Nanobody substitutions against a Bacillales phosphoesterase

Target phosphoesterase: MRIGIIADIHGNAPALKSVLDELENKHDVEHIYCLGDMIGIGPDSNEVLDMLFSRNDLSMITGNHDEAILALASGQAYPQSHSHVREHHQWILDRIDRSFIPKLAALPRLINTKIEGTQLLFIHYQIDMERMNVPICEDPFSSIVEPSLENIQSLFHDKQEDVILFGHHHPRHYFKTDNRIYLNPGSLGCSSKPAAPYAIISFKDGKVEVTVDEAPYDNKAFLESYHRLIVPEREFILKVFHGNQI

Starting nanobody, numbered sequentially along the chain: QVQLQESGGGLVQAGSSLRLACAATGSSVNFSSVGWYRQAPGKQRGMVAIIFWTGLAFYADSVKGRFTISRDNAKNTVYLQMNSLKPEDTATYYCHALSIQVDRYRQRFSEYWGQGTQVTVSS

Backbone model:
Amino acid sequence: MRIGIIADIHGNAPALKSVLDELENKHDVEHIYCLGDMIGIGPDSNEVLDMLFSRNDLSMITGNHDEAILALASGQAYPQSHSHVREHHQWILDRIDRSFIPKLAALPRLINTKIEGTQLLFIHYQIDMERMNVPICEDPFSSIVEPSLENIQSLFHDKQEDVILFGHHHPRHYFKTDNRIYLNPGSLGCSSKPAAPYAIISFKDGKVEVTVDEAPYDNKAFLESYHRLIVPEREFILKVFHGNQI
Amino acid sequence: QVQLQESGGGLVQAGSSLRLACAATGSSVNFSSVGWYRQAPGKQRGMVAIIFWTGLAFYADSVKGRFTISRDNAKNTVYLQMNSLKPEDTATYYCHALSIQVDRYRQRFSEYWGQGTQVTVSS
């Protein structure tokens, strides 16, 4: 059995399309798990959400950008930790087809499942168990830590699953111990090169194998769309999340 | 089996208040959302208010500022506080709940409906 792992799409429709094509046609995965942050940063929210919600072979959880935008949509308290991007999130919300809002709002923060005897946790980033129902405005996600085995083990201290799959921090993470795998596929939508990262988990002959890969895509038109659409914070976004490729 | 039971409907004069309750029984299923829909004679059933598991709430434009949805997790009950009622609020009010079930192959949504409670607002 093979499953695809994607995270942090951030409104990058051409990247998502390329990755979904590779997962289906190159790798022939049976199911796809999306680890949140489908929206925010990039401008292609409707196209991304349509591609994701039109499939029946894909499961999703929310990320912090998704939940922050949902807080704006409901008129509830917005997370102070995101105050510097509130105008940007409002711009994205104003352009979203409102029929997607209930669908996003219904999504869980985590998925816990068992595949061929292996316990898997799908979570956007660490939330301590006692904080799992805390609203986004109270910042339930733990602070980002530098990627190392020691730091990631300490981060997920209250989790018991054999494989922990996460996103949020945009660099790829892959750490393995004798009894656990920690995997972040990297940000599908916010790469510093014209390729979108993703991962595959294979379950075969009692073994769990991780494959990391990336799908090339023509990112020039997408990156130029930040200027064409006059996306709020576009110069910061292009520098920080896309590595000044244009 | 999940069962949703509405209560709190009745006949009131315009400007009055009512509080509807929707109690869930018969399952340990966690709901992603619980909400209220209404149907007046000759009309289609329409959304009134929905509260999500995160506490986020959404309202139909026609009830914003007058109605408030809330959840009491200890009682497994969702309330609709209906203030400043108008004759056009007259309808059968239905509780609706949505759950998400995830297995290794798919994410599936299941819907549940209550039997309805009548609200009648006289001028």

All structures and changes in binding described here were predicted computationally, and none was confirmed by measurement.

1. R106D was predicted to make binding weaker than in the starting design. The binder's Arg106, in CDR3, had only grazed the target's His31, Asn56 and Ser59, yet with aspartate there the complex could not be modeled with confidence. A short, negatively charged side chain may suit this spot poorly, although there were no reliable contacts to show why. The starting design remained the parent.

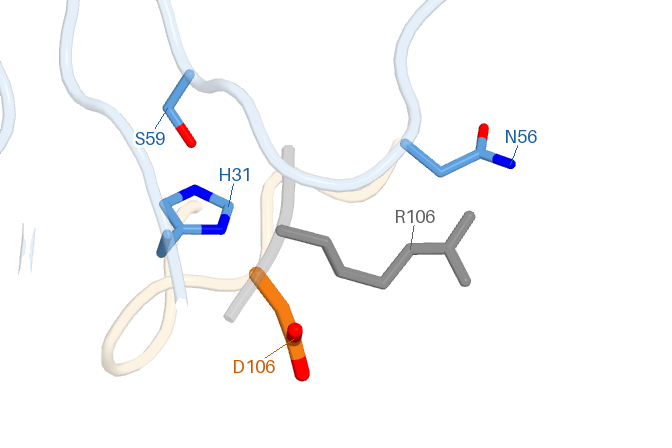
R106D beside target His31, Asn56 and Ser59, with the old side chain in gray, the new one in orange and target residues in blue. In every panel, a dashed line is a polar contact in that particular model; some don't hold up in repeat predictions, and the text doesn't count them.

2. For R106K, the predicted direction of binding was upward. Lysine kept the positive charge and packed against the target's His31, where arginine had made only glancing contact. The neighboring CDR3 residues changed partners: the backbone hydrogen bond of Arg104 moved from target Tyr33 to Thr113, and that of Tyr105 moved from target His31 to Tyr33, while Tyr105 also began to pack on His31. The slimmer end of lysine may have let the loop settle better against these target strands. This mutant became the parent.

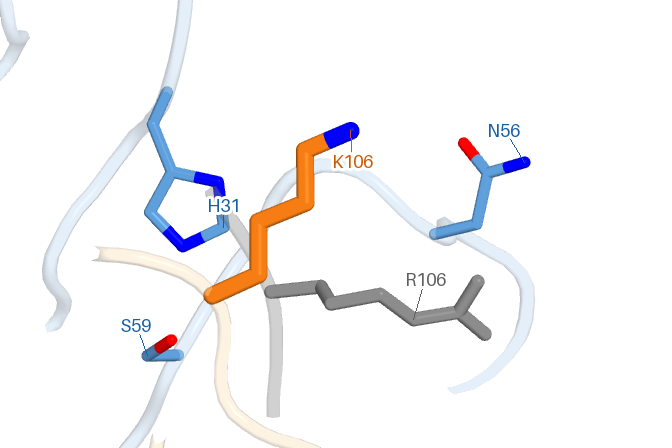
R106K with target His31, Asn56 and Ser59.

3. Modeling suggested that F58K greatly loosened binding relative to the parent. Phe58, in the binder's CDR2, had packed on Ala73, Ser74 and Ile101, a largely nonpolar patch on the target's helices. The lysine mutant had no dependable pose. The likely cause was the exchange of a broad aromatic face for a charged group that is costly to bury. Phe58 was kept.

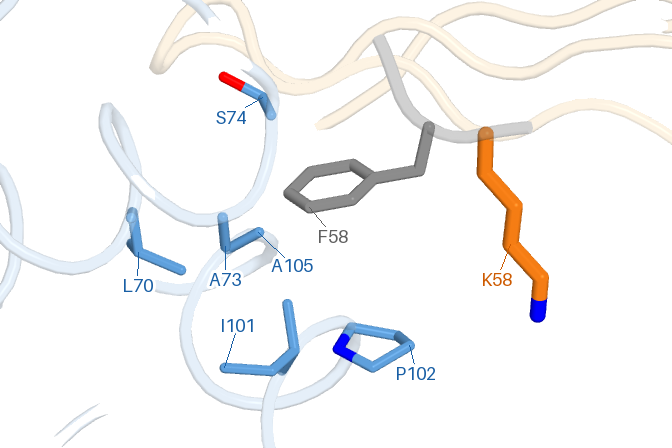
F58K with target Leu70, Ala73, Ser74, Ile101, Pro102 and Ala105.

4. The computed binding call for S32D was a large loss. The binder's Ser32, in CDR1, had packed on the target's Ala106 and hydrogen-bonded to its backbone. With aspartate, no convincing complex emerged. A carboxylate cannot donate a hydrogen bond as a hydroxyl does, and its extra size and charge were probably hard to accommodate so near the target backbone. The parent was unchanged.

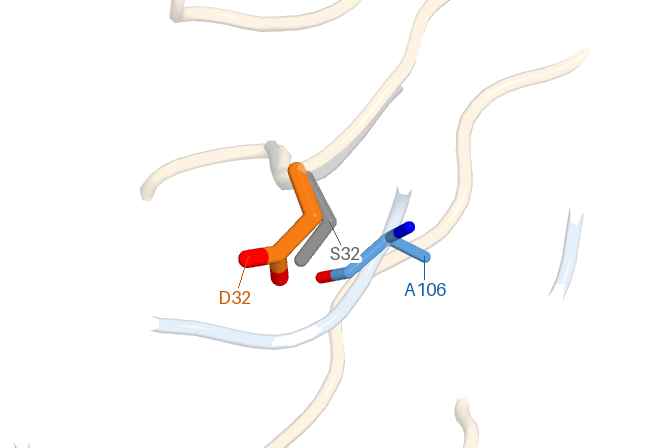
S32D near target Ala106, with the mutant laid onto the earlier design's pose.

5. Y105G was predicted to make binding much stronger. Tyr105, in the binder's CDR3, had packed on the target's Met1, His31 and Ile115 and made a backbone hydrogen bond to Tyr33. Glycine gave up that packing, kept the bond to Tyr33 and added a backbone bond to target Thr113, which the binder's Arg104 released. Glycine can adopt backbone angles that other residues cannot, so the loop may have fitted the strands more comfortably without the ring. The mutant became the parent, carrying R106K with it.

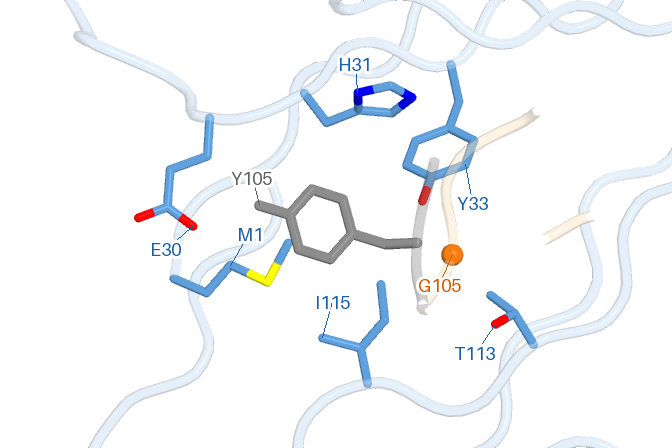
Y105G with target Met1, Glu30, His31, Tyr33, Thr113 and Ile115.

6. For I100V, predicted binding moved downward. The binder's Ile100, in CDR3, had packed on both Ala106 and Leu107 of the target, whereas valine, one carbon smaller, reached only Ala106. In CDR2, Trp53 lost its packing on target Pro108 and Ile50 gained contact with target Pro102. The shorter side chain apparently left the Leu107 and Pro108 loop less well covered. The substitution was not taken forward at this step.

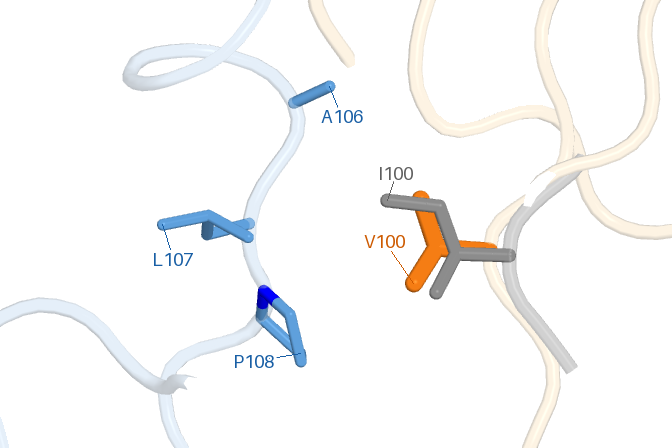
I100V with target Ala106, Leu107 and Pro108.

7. The modeled complex indicated that S32R loosened binding sharply compared with the parent. Arginine preserved serine's packing and hydrogen bond at target Ala106 and extended to Pro108. The binder's Trp53, however, lost its hydrogen bond to the backbone of target Leu107 and its packing on Pro108 and Arg109. New contacts from binder Ile50 to target Pro102, and from binder Phe109 to target Leu107, did not compensate. The long side chain seemed to crowd its own neighbor off the target, and Ser32 was retained.

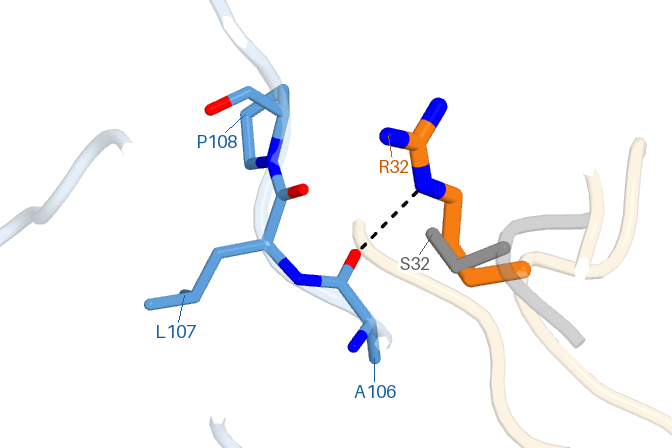
S32R with target Ala106, Leu107 and Pro108.

8. The predicted call for L56F+A57S+L98P+I100L was a loss, and the binder shifted on the target. In CDR2, Leu56 had packed on target Leu70, Ser74 and Gln76, while phenylalanine lay on Ser74 and Gly75. Ser57 lost the faint contact that alanine had with target Ser74 and Gln76. In CDR3, Pro98 packed on target Pro102 and Lys103, where leucine had merely brushed Ala106, and Leu100 kept isoleucine's partners. The binder's Ser32 left target Ala106 entirely, and its Phe52 traded Pro102 for Ser74, while its Ser33 and Ile50 picked up Pro102. The new pose appeared to give up more than it recovered, but no single substitution could be blamed. None was kept.

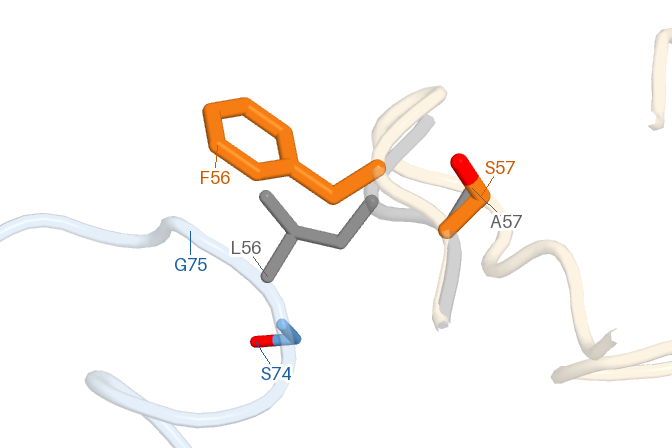
L56F+A57S with target Ser74 and Gly75, the old binder laid onto the new pose.

9. On this prediction, F31I+A57I+I100V+F109M made binding stronger. Position 31, in the binder's CDR1, had no lasting target contact before or after, and Ile57 only skimmed target Ser74. Val100 again reached target Ala106 but not Leu107. Met109, in CDR3, packed on target Lys103, whereas phenylalanine had lightly touched Leu107; a flexible methionine can lie along the nonpolar stem of a lysine. Elsewhere, binder Ile50 and Leu98 gained packing on target Pro102 and Ala106 respectively, and Gly105 added a backbone hydrogen bond to target Ser59. The binder's Ser32 lost its hydrogen bond, and its Trp53 lost both the bond to target Leu107 and the packing on Pro108. Because I100V alone had been unfavorable, the gain presumably came from the other substitutions or from their combination with it. This mutant became the parent, with all four included.

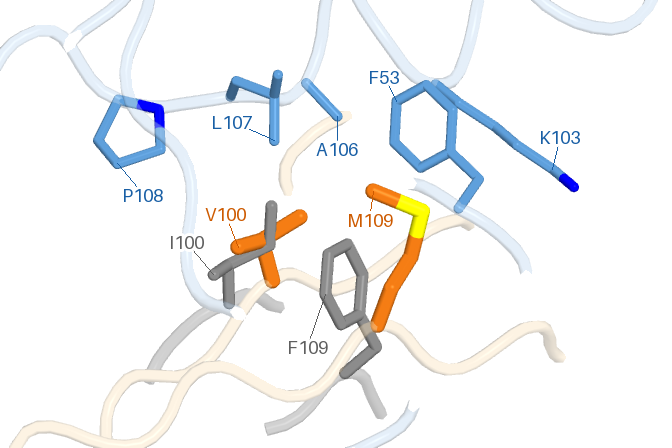
I100V+F109M with target Phe53, Lys103, Ala106, Leu107 and Pro108.

10. With S32I, the predicted direction of binding was steeply downward. Isoleucine still packed on target Ala106, but the binder's Leu98 and Val100 both lost that residue, and its Leu56 lost target Gln76. Leu98 moved to target Pro102 and Lys103, and binder Arg104 regained a backbone bond to Thr113. Acidic, basic and nonpolar replacements for Ser32 had now all fared badly, and all were larger than serine. Since the parent already lacked the serine's hydrogen bond, limited room was the simplest explanation. Ser32 stayed.

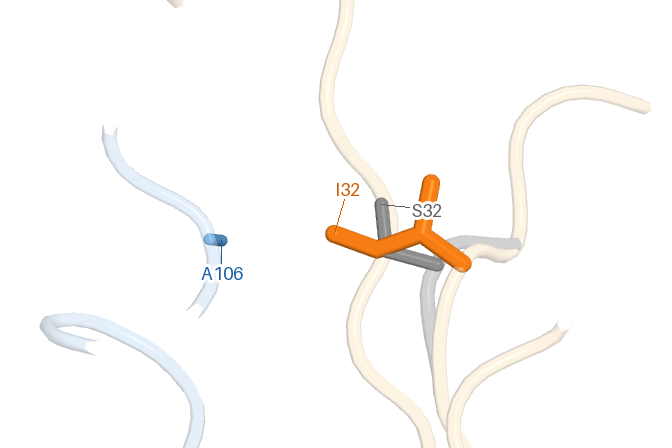
S32I with target Ala106, the old binder laid onto the new pose.

11. Modeling suggested that S32R+F52M+G105P+M109R left binding far looser than in the parent. In the parent, Ser32 had packed on target Ala106, Phe52 on Pro102, Ala105 and Ala106, and Met109 on Lys103, while Gly105 made backbone bonds to Tyr33, Ser59 and Thr113. The mutant could not be placed reliably. S32R had already been damaging alone in an earlier parent. In addition, proline lacks a backbone NH and restricts the loop, methionine lacks the flat ring of Phe52, and arginine at 109 could put a positive charge beside target Lys103. These possible effects could not be separated, and the parent was retained.

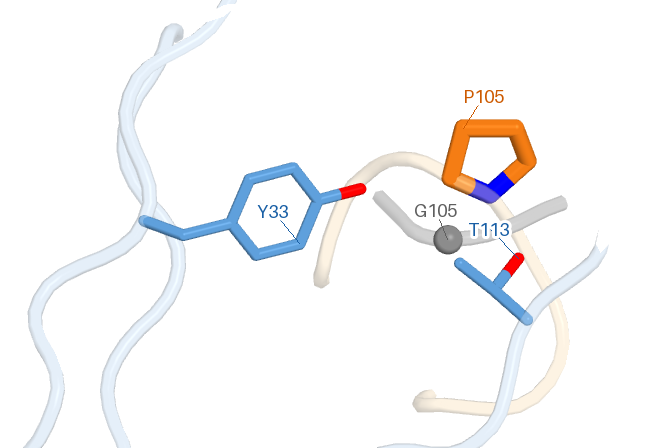
G105P with target Tyr33 and Thr113.

12. The computed call for F52I was a loss of binding. The ring of Phe52, in the binder's CDR2, had spanned Pro102, Ala105 and Ala106 along a target helix, but isoleucine touched only Ala105. The binder's Leu98 also moved from target Ala106 to Lys103. Nonpolar character alone was apparently not enough, as this surface of small side chains seemed to need the breadth of a ring. Phe52 was kept.

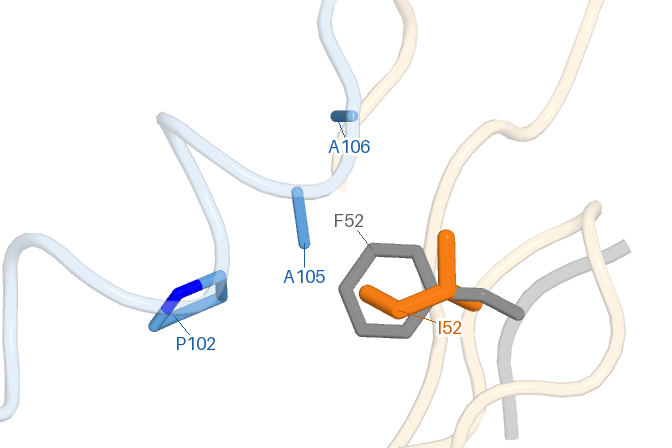
F52I with target Pro102, Ala105 and Ala106.

13. E111D was predicted to leave binding about the same. Neither glutamate nor aspartate at this position in the binder's CDR3 made persistent contact with the target. Shortening a side chain away from the interface, with its charge preserved, would be expected to matter little. The parent kept Glu111.

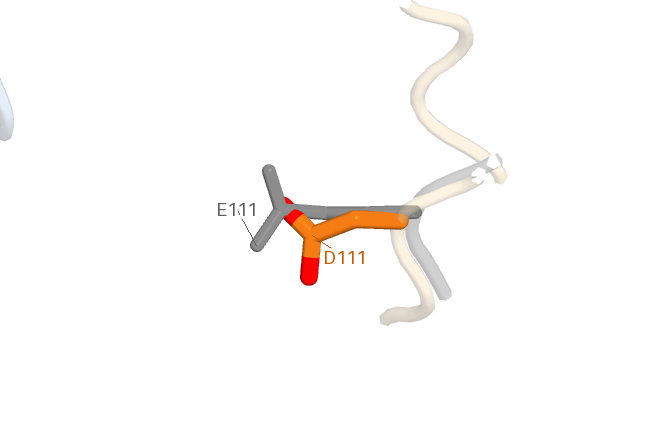
E111D, with no target residue close enough to be drawn.

14. For R104K, predicted binding moved appreciably in neither direction. Arginine and lysine at this CDR3 position of the binder both made only marginal contact with target Thr113. Unlike the same exchange at position 106, this one produced no new packing, which may explain its lack of effect. Arg104 was retained.

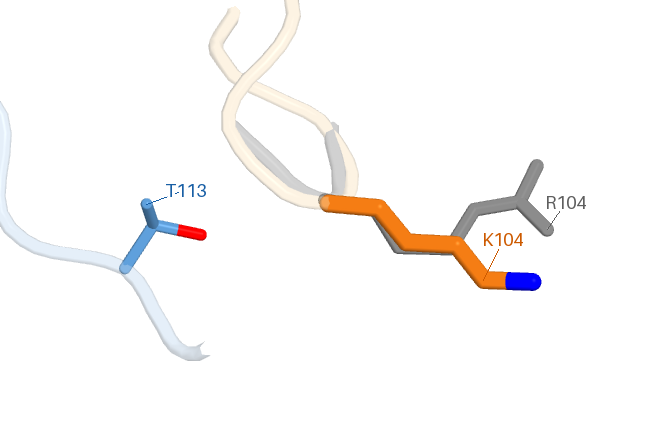
R104K with target Thr113.

The best design was mutant 9, which differed from the start by F31I+A57I+I100V+Y105G+R106K+F109M. It was predicted to bind far better than the starting nanobody, and its interface was modeled with confidence.

Final nanobody: QVQLQESGGGLVQAGSSLRLACAATGSSVNISSVGWYRQAPGKQRGMVAIIFWTGLIFYADSVKGRFTISRDNAKNTVYLQMNSLKPEDTATYYCHALSVQVDRGKQRMSEYWGQGTQVTVSS

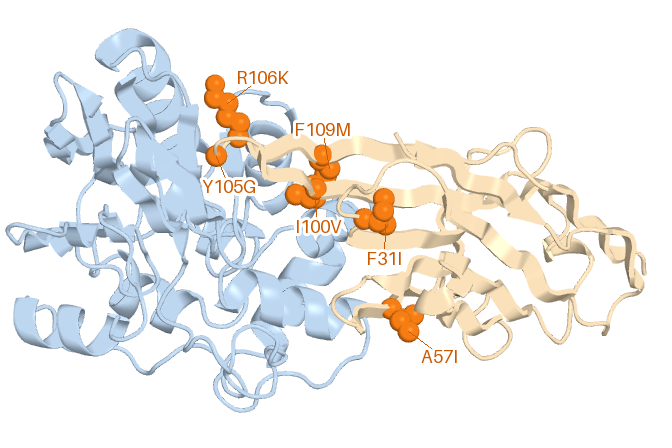
The final complex, with the target in pale blue, the binder in pale orange and the side chains that differ from the start as orange spheres.

On the target's helices, the predictions favored nonpolar coverage. This came chiefly from the binder's aromatic Phe52, over Pro102, Ala105 and Ala106, and Phe58, over Ala73, Ser74, Ile101 and Ala105. Binder Ile50, Leu56, Leu98, Val100 and Met109 filled in around them, although Val100 was favored only as part of a combination. Position 32 appeared to need a side chain as small as serine to share target Ala106 with its neighbors.

On the target's strands, the predictions favored backbone hydrogen bonding from CDR3, with Gly105 bonded to Tyr33, Ser59 and Thr113, and Gln107 to Ser59 and Met60. Alongside them, binder Lys106 packed on target His31 and binder Val102 on target Ile111. Positions 104 and 111 of the binder tolerated conservative exchanges. The models argued against enlarging Ser32, replacing the ring at 52 with isoleucine or that at 58 with lysine, restoring tyrosine at 105, and placing aspartate at 106.